The binder covers a surface of helices, short strands and loops on a B box-type domain-containing protein from Caldisphaera, where hydrophobic side chains lie among charged groups and exposed backbone. It is a nanobody, with three binding loops (CDR1 to CDR3) on a supporting framework. All structures and outcomes here come from computation, and none from measurement.

Target sequence: MIGLNSSYVKFHSNGEKVLCDICGKKNALYKCKICKRNVCENDFYDEIGVCKICAASLCEICKTRLSVTYCQYCGKLVCTEDSIQLDNVRRICIECFKEKKYLVTKVSNEYTQGAVKLAKRIIKL

Starting nanobody: QVQLVESGGALVQPGGSLRLSCAASGFTIRFATLRWYRQAPGKEREWVAGMYKPGGQISYEDSVKGRFTISRDDARNTVYLQMNSLKPEDTAVYYCNVRLYSDYWGQGTQVTVSS

Predicted structure:
């Protein structure tokens, strides 16, 4: 068996020809496991079972979960599990947190300092 | 052949404005996540601005928020960075990044803010 993700290649068809939702030119052969778009071979990553649009939004650390924002320091797309919340709108990825990038940025409020202290206990830094 | 070409970098006085462009060829930016980075001499490259796929969240690094605006023109396959109220600390080579599954990078365009 060549592909570990053969279950991702199933295409649902109700008897009508379905064109790729991304390119609009080729027949759809796959369904994205995240957004459910019908996509052709060129617009699908079978290793992870997602279309190229969802792939562009994946967390850059785990490569499996959708990102929720950018890391405030490095700009990587990050999911909630691979990042630490600094305030209501900002997050730092676990890689930048382990490198102590929060120390080189002015961490100016009580919430952010408390979040850093809690995160150190959780990831045992 | 995939290419990203930045343009619009120049020497400007403090308080001036520039608009950077990043033209993509060989692929469409329509569904990509778009980012701008910059690198000053002797420093690490830093993230400046990002735009998720069309209709998605736009985010900025704190020092540029309110002064810089990222935008896209899908018909021209081009990403823009409007830079207003420029400061000497904005001096850097600016890089366009387009993310699909892999990242694509331009060669960079020099912005110099000096009196």
């Amino acid at each position: 068996m060549i592909g570990l993700n053969s279950s991702y290649v199933k295409f649902h068809s109700n008897g009508e020809k379905v064109l790729c939702d991304i390119c609009g030119k080729k027949n759809a052969l796959y369904k994205c496991k995240i957004c459910k778009r019908n996509v052709c071979e060129n617009d699908f990553y079978d290793e992870i079972g997602v279309c190229k649009i969802c792939a562009a939004s994946l967390c850059e650390i785990c490569k499996t979960r959708l990102s929720v924002t950018y890391c405030q320091y490095c700009g990587k797309l990050v999911c909630t599990e691979d990042s630490i919340q600094l305030d209501n709108v900002r997050r730092i990825c676990i890689e930048c947190f382990k490198e102590k990038k929060y120390l080189v940025t002015k961490v100016s409020n009580e919430y952010t300092q408390g979040a850093v202290k809690l995160a150190k206990r959780i990831i045992k830094l | 052949q995939v290419q990203l070409v930045e343009s619009g970098g120049a020497l400007v006085q403090p308080g001036g404005s520039l608009r950077l462009s990043c033209a993509a060829s060989g692929f469409t930016i329509r569904f990509a996540t778009l980012r701008w980075y910059r690198q000053a001499p002797g420093k690490e490259r830093e993230w400046v601005a990002g735009m998720y796929k069309p209709g998605g969240q736009i985010s900025y690094e704190d020092s540029v928020k309110g002064r810089f605006t990222i935008s896209r023109d899908d018909a021209r396959n081009t990403v823009y960075l409007q830079m207003n109220s420029l400061k000497p600390e904005d001096t850097a080579v600016y890089y366009c990044n387009v993310r699909l599954y892999s990242d694509y990078w331009g060669q960079g365009t020099q912005v110099t803010v000096s009196s």

Residues are numbered sequentially along each chain, not by an antibody scheme. Every substitution is in the binder, and each candidate is built from and compared with the best design so far.

What does G50->W do in CDR2?

Prediction: It is severely damaging. The glycine only grazes target Y70, and with tryptophan the complex cannot be modelled reliably. There is probably no room for so large a ring.

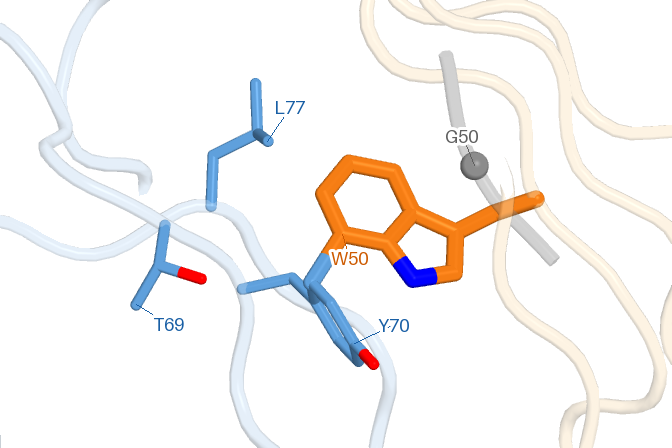
G50->W beside target T69, Y70 and L77, with the old side chain gray, the new one orange and target residues blue. Each close-up shows one of several predicted models, with close polar atoms joined by dashes; only those that persist from model to model count as bonds in the text.

How does D103->K fare in CDR3?

Prediction: It scores below the starting design. The aspartate sits near the like charge of target E60, whereas lysine forms a salt bridge with it, and binder R99 gains contact with target A56. These apparently favorable changes do not explain the loss.

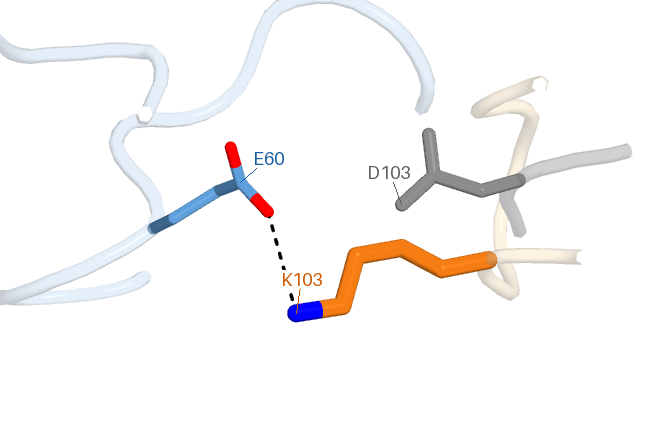
D103->K with target E60.

What follows from Y101->F in CDR3?

Prediction: The substitution is neutral. The ring still rests on target Y45 and A55 and trades I48 for K52, while binder Y52 loses its contacts with target T69. The hydroxyl at position 101 seems dispensable.

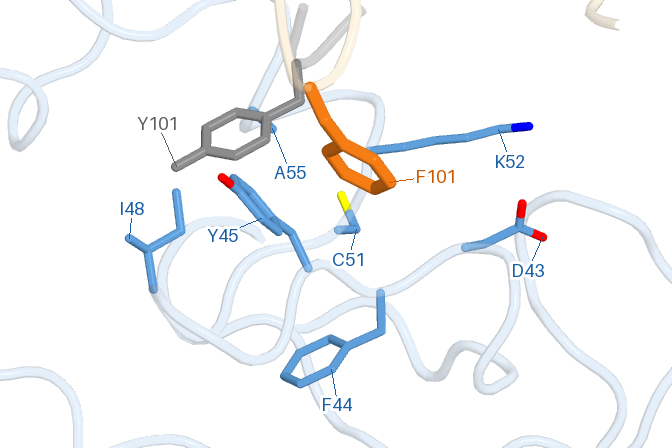
Y101->F among target residues including Y45, I48, K52 and A55.

What about R35->D in CDR1?

Prediction: It is expected to hurt badly, and no dependable binding mode emerges. Arginine forms a salt bridge with target E60, lies against Y70 and hydrogen-bonds to the G75 backbone. Aspartate is probably too short for these contacts and would repel E60.

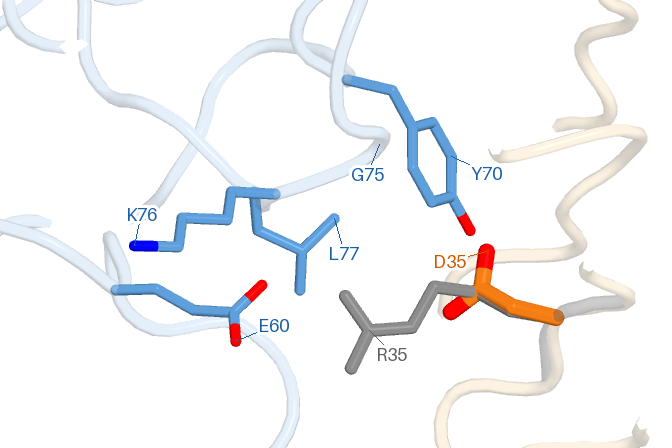
R35->D, laid onto the earlier design's pose, with target E60, Y70 and G75.

What is the effect of Q57->L in CDR2?

Prediction: It is advantageous. Glutamine hardly reaches target V68 and T69, while leucine settles against Y70. A nonpolar side chain may suit this aromatic strand surface, even though binder Y52 loses its contacts with target T69. This candidate becomes the best design so far.

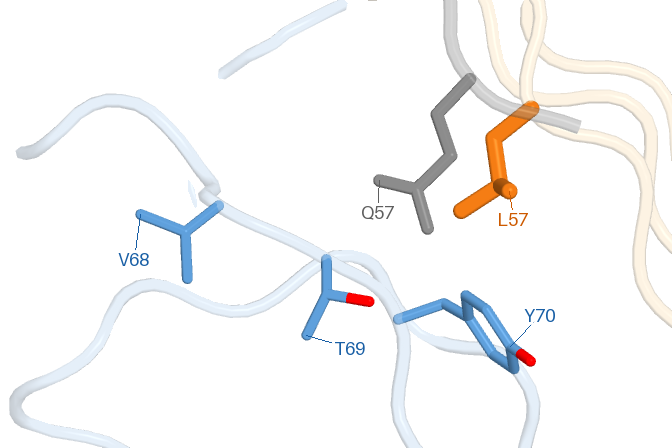
Q57->L with target V68, T69 and Y70.

How does L57->I compare at the same position?

Prediction: The two score about level, and leucine stays. Isoleucine only brushes target Y70, so close contact with that ring cannot fully explain leucine's advantage over glutamine. General hydrophobic character may count for more.

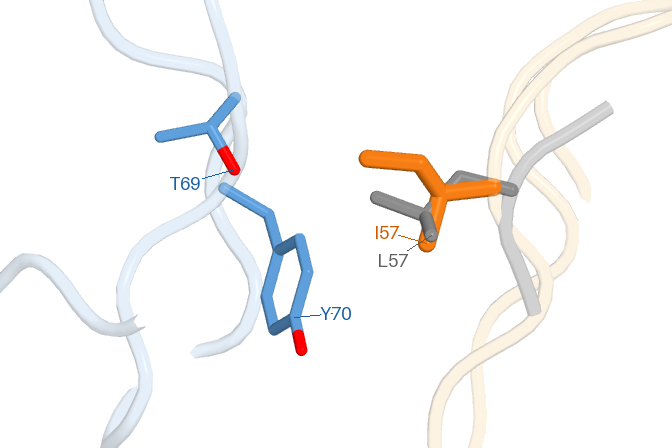
L57->I with target T69 and Y70.

What does Y52->H do in CDR2?

Prediction: It is tolerated, without a gain. Tyrosine lies against target Y70 and L77. Histidine keeps the L77 contact and makes a backbone hydrogen bond to Y70, so tyrosine itself does not appear necessary.

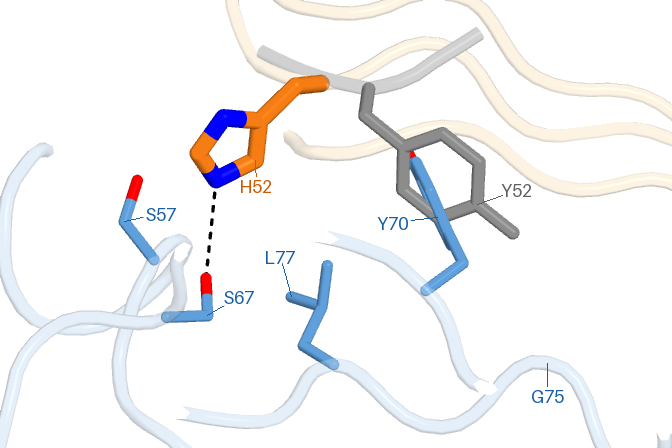
Y52->H among target residues including S57, Y70 and L77.

How does R35->D fare now that the binder carries L57?

Prediction: It is again highly deleterious, with no trustworthy model of the complex. Leucine evidently cannot compensate for removing the arginine that links to target E60 and the G75 backbone.

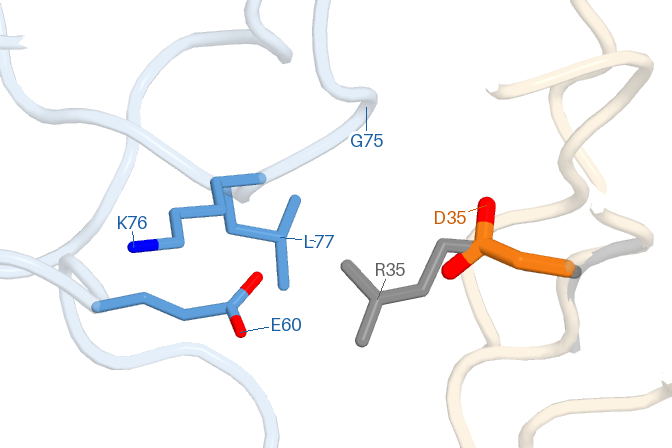
R35->D, laid onto the earlier design's pose, with target E60, G75, K76 and L77.

What comes of F31->T in CDR1?

Prediction: Predicted binding is essentially unchanged. Phenylalanine touches target I22, K52 and I53, and the smaller threonine retains only I53. The ring's extra reach seems to add little.

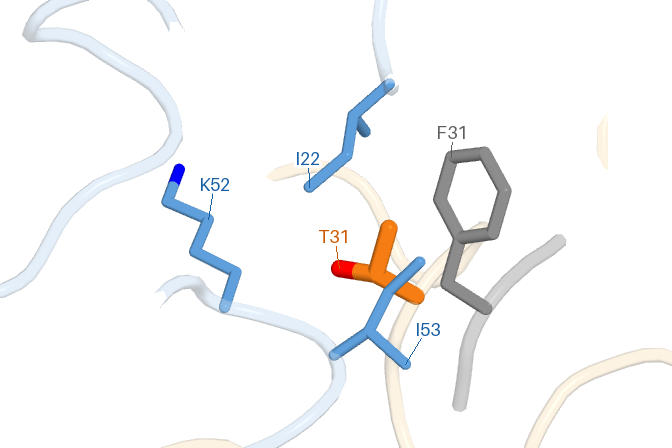
F31->T with target I22, K52 and I53.

And Y101->K in CDR3?

Prediction: This substitution is neutral. Lysine keeps contact with target Y45, gives up I48 and forms a salt bridge with E47. The charge pair may offset the lost hydrophobic contact, but it brings no net benefit.

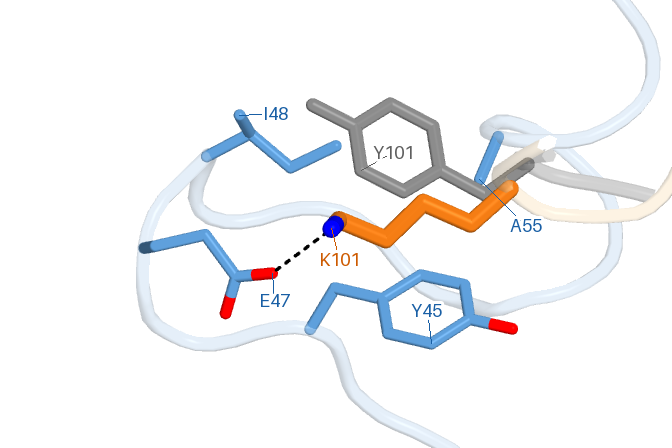
Y101->K with target Y45, E47, I48 and A55.

What happens with R99->E in CDR3?

Prediction: The candidate scores far below the best design so far, and its placement on the target becomes uncertain. Arginine lies against target E60 and forms a salt bridge with it. Glutamate presumably turns that attraction into repulsion.

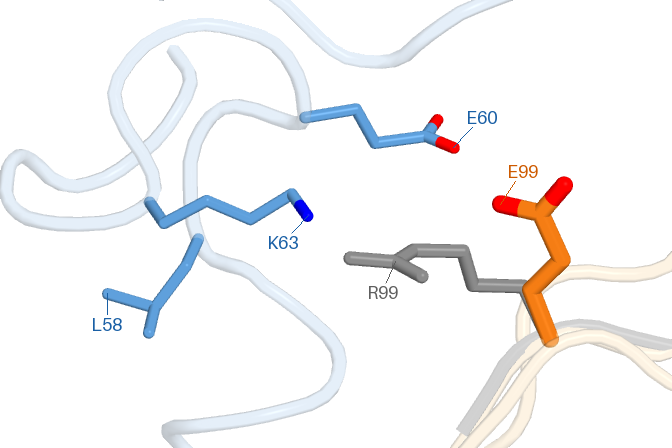
R99->E, laid onto the earlier design's pose, with target L58, E60 and K63.

What does R35->G do in CDR1?

Prediction: Predicted binding is much weaker, and the complex cannot be modelled with confidence. Glycine adds no negative charge, so repulsion alone cannot account for the results at this position. The arginine's bonds to target E60 and the G75 backbone appear to matter in themselves.

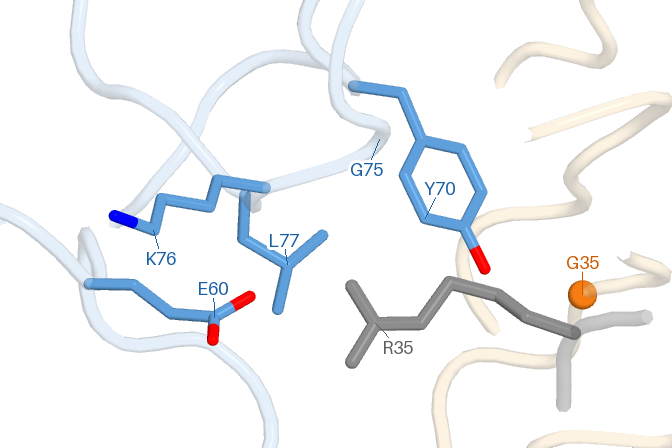
R35->G among target residues including E60, Y70 and G75.

How does G55->L fare in CDR2?

Prediction: It is beneficial. Glycine has no lasting contact with the target, whereas leucine reaches target V68, T69 and L77, plausibly covering a nonpolar patch on the strands. Binder Y52 also gains contact with target G75, though binder D62 loses its salt bridge with target R90. The substitution is carried forward alongside L57.

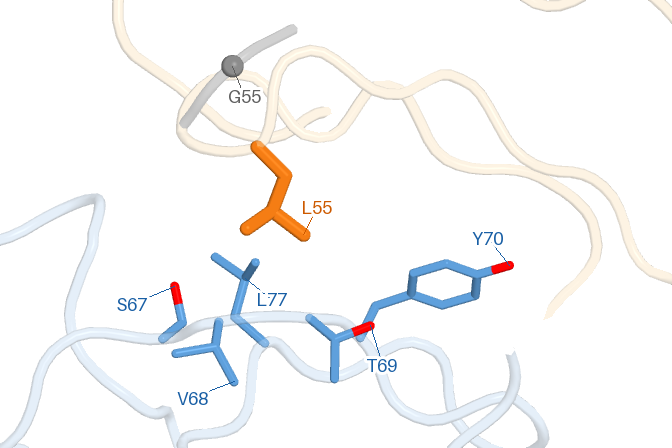
G55->L among target residues including V68, T69 and L77.

What follows from L55->T at that position?

Prediction: It is very damaging. Threonine keeps none of leucine's contacts, probably because it is shorter and more polar. Binder F31, Y52 and P54 also lose contact with target K52, G75 and S57, respectively. The salt bridge from binder D62 to target R90 returns but does not rescue the candidate.

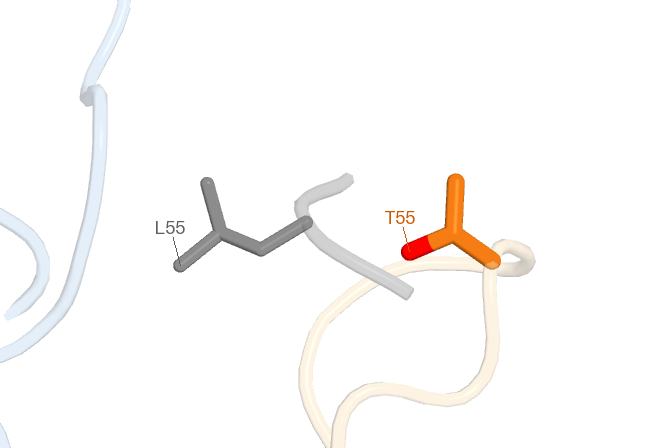
L55->T, with the old binder laid onto the new pose and no target residue close enough to be drawn.

And what of L55->A?

Prediction: It is expected to hurt, though less than threonine. Alanine is nonpolar but makes no sustained contact with target V68, T69 or L77, which suggests that this position needs reach as well as hydrophobicity. Leucine stays.

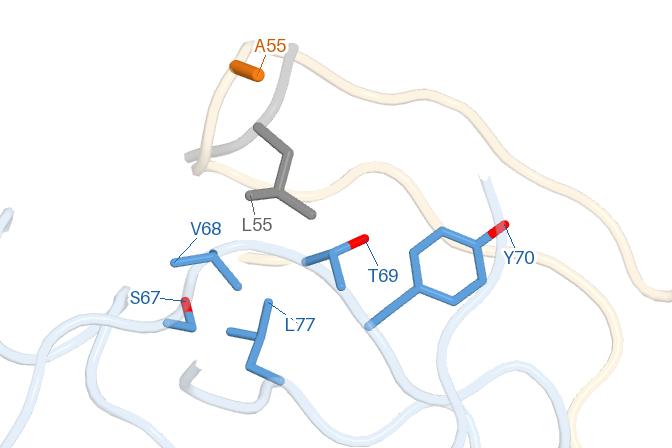
L55->A among target residues including V68, T69 and L77.

What is the effect of Y52->N in CDR2?

Prediction: Predicted binding is stronger. Tyrosine contacts target Y70, G75 and L77 and hydrogen-bonds to the G75 backbone, while asparagine instead hydrogen-bonds to target S57. Binder T33 regains contact with target Y70 and L77 and a hydrogen bond to the A56 backbone. Binder P54 loses target S57, and binder L55 loses target V68 and T69.

A compact polar side chain may let the neighboring loop seat better, which histidine's ring might not allow. This candidate is the new best design so far.

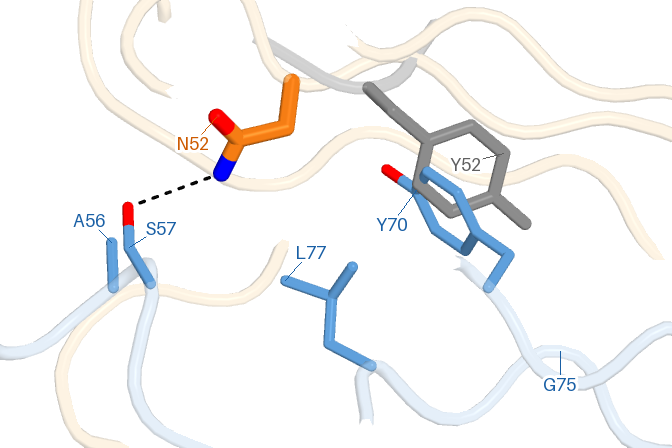
Y52->N among target residues including S57, Y70, G75 and L77.

How does T33->V fare in CDR1?

Prediction: It is deleterious. Valine has nearly the same shape and still touches target Y70 and L77, but cannot hydrogen-bond to the A56 backbone. The missing hydroxyl is the likely cause, although binder Y101 also loses contact with target I48.

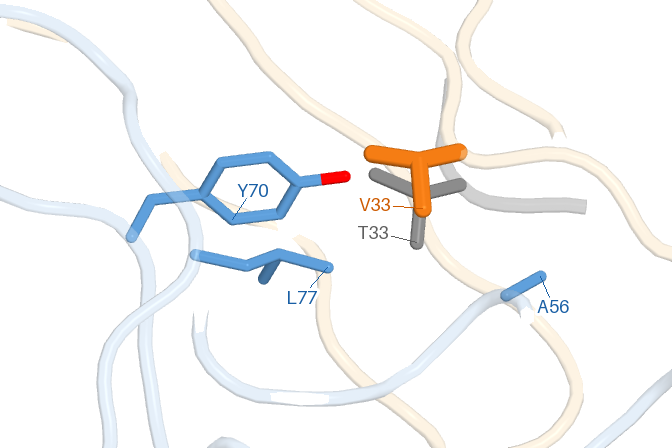
T33->V with target A56, Y70 and L77.

What does F31->Y do in CDR1?

Prediction: It makes no appreciable difference. Tyrosine keeps target I53 but loses I22, and binder D62 gains a hydrogen bond to target Q72. As with threonine, the I22 contact seems optional. Phenylalanine stays.

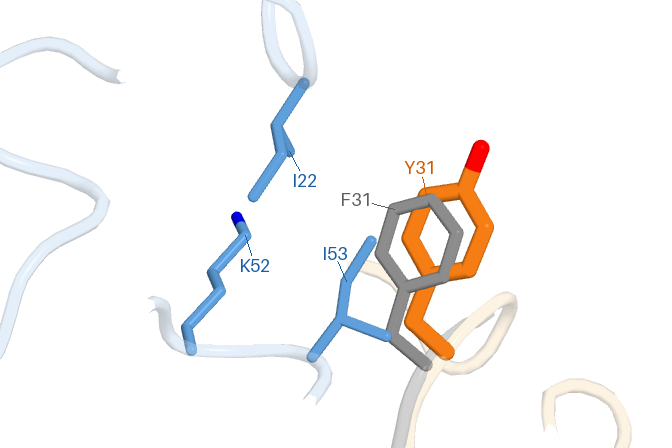
F31->Y with target I22, K52 and I53.

The best design overall carries Q57->L, G55->L and Y52->N, all in CDR2. It scores far above the start, and its interface is predicted with confidence.

Final nanobody: QVQLVESGGALVQPGGSLRLSCAASGFTIRFATLRWYRQAPGKEREWVAGMNKPLGLISYEDSVKGRFTISRDDARNTVYLQMNSLKPEDTAVYYCNVRLYSDYWGQGTQVTVSS

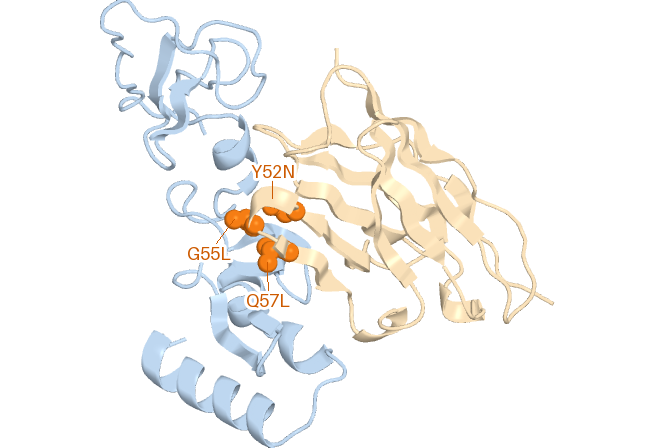
The whole final complex, with the target pale blue, the binder pale orange and side chains that differ from the start as orange spheres.

For this target, the predictions favor arginines at binder positions 35 and 99, both paired with target E60 and hydrogen-bonded to nearby backbone. They also favor threonine at binder position 33, whose hydroxyl can reach the target's A56 backbone.

In CDR2, they favor asparagine at 52, leucine at 55, and leucine or isoleucine at 57. In the final model, binder N52 bonds to target S57, binder L55 rests on target S57 and S67, and binder L57 covers target V68, T69 and Y70. Framework residues Y37, E44, W47 and D62 also contact the target, but their importance is untested. Binder positions 31 and 101 accept varied side chains.

The predictions argue against acidic residues at binder positions 35 and 99, glycine at 35, tryptophan at 50, short side chains at 55, valine at 33 and lysine at 103. A new salt bridge does not by itself make a design score higher.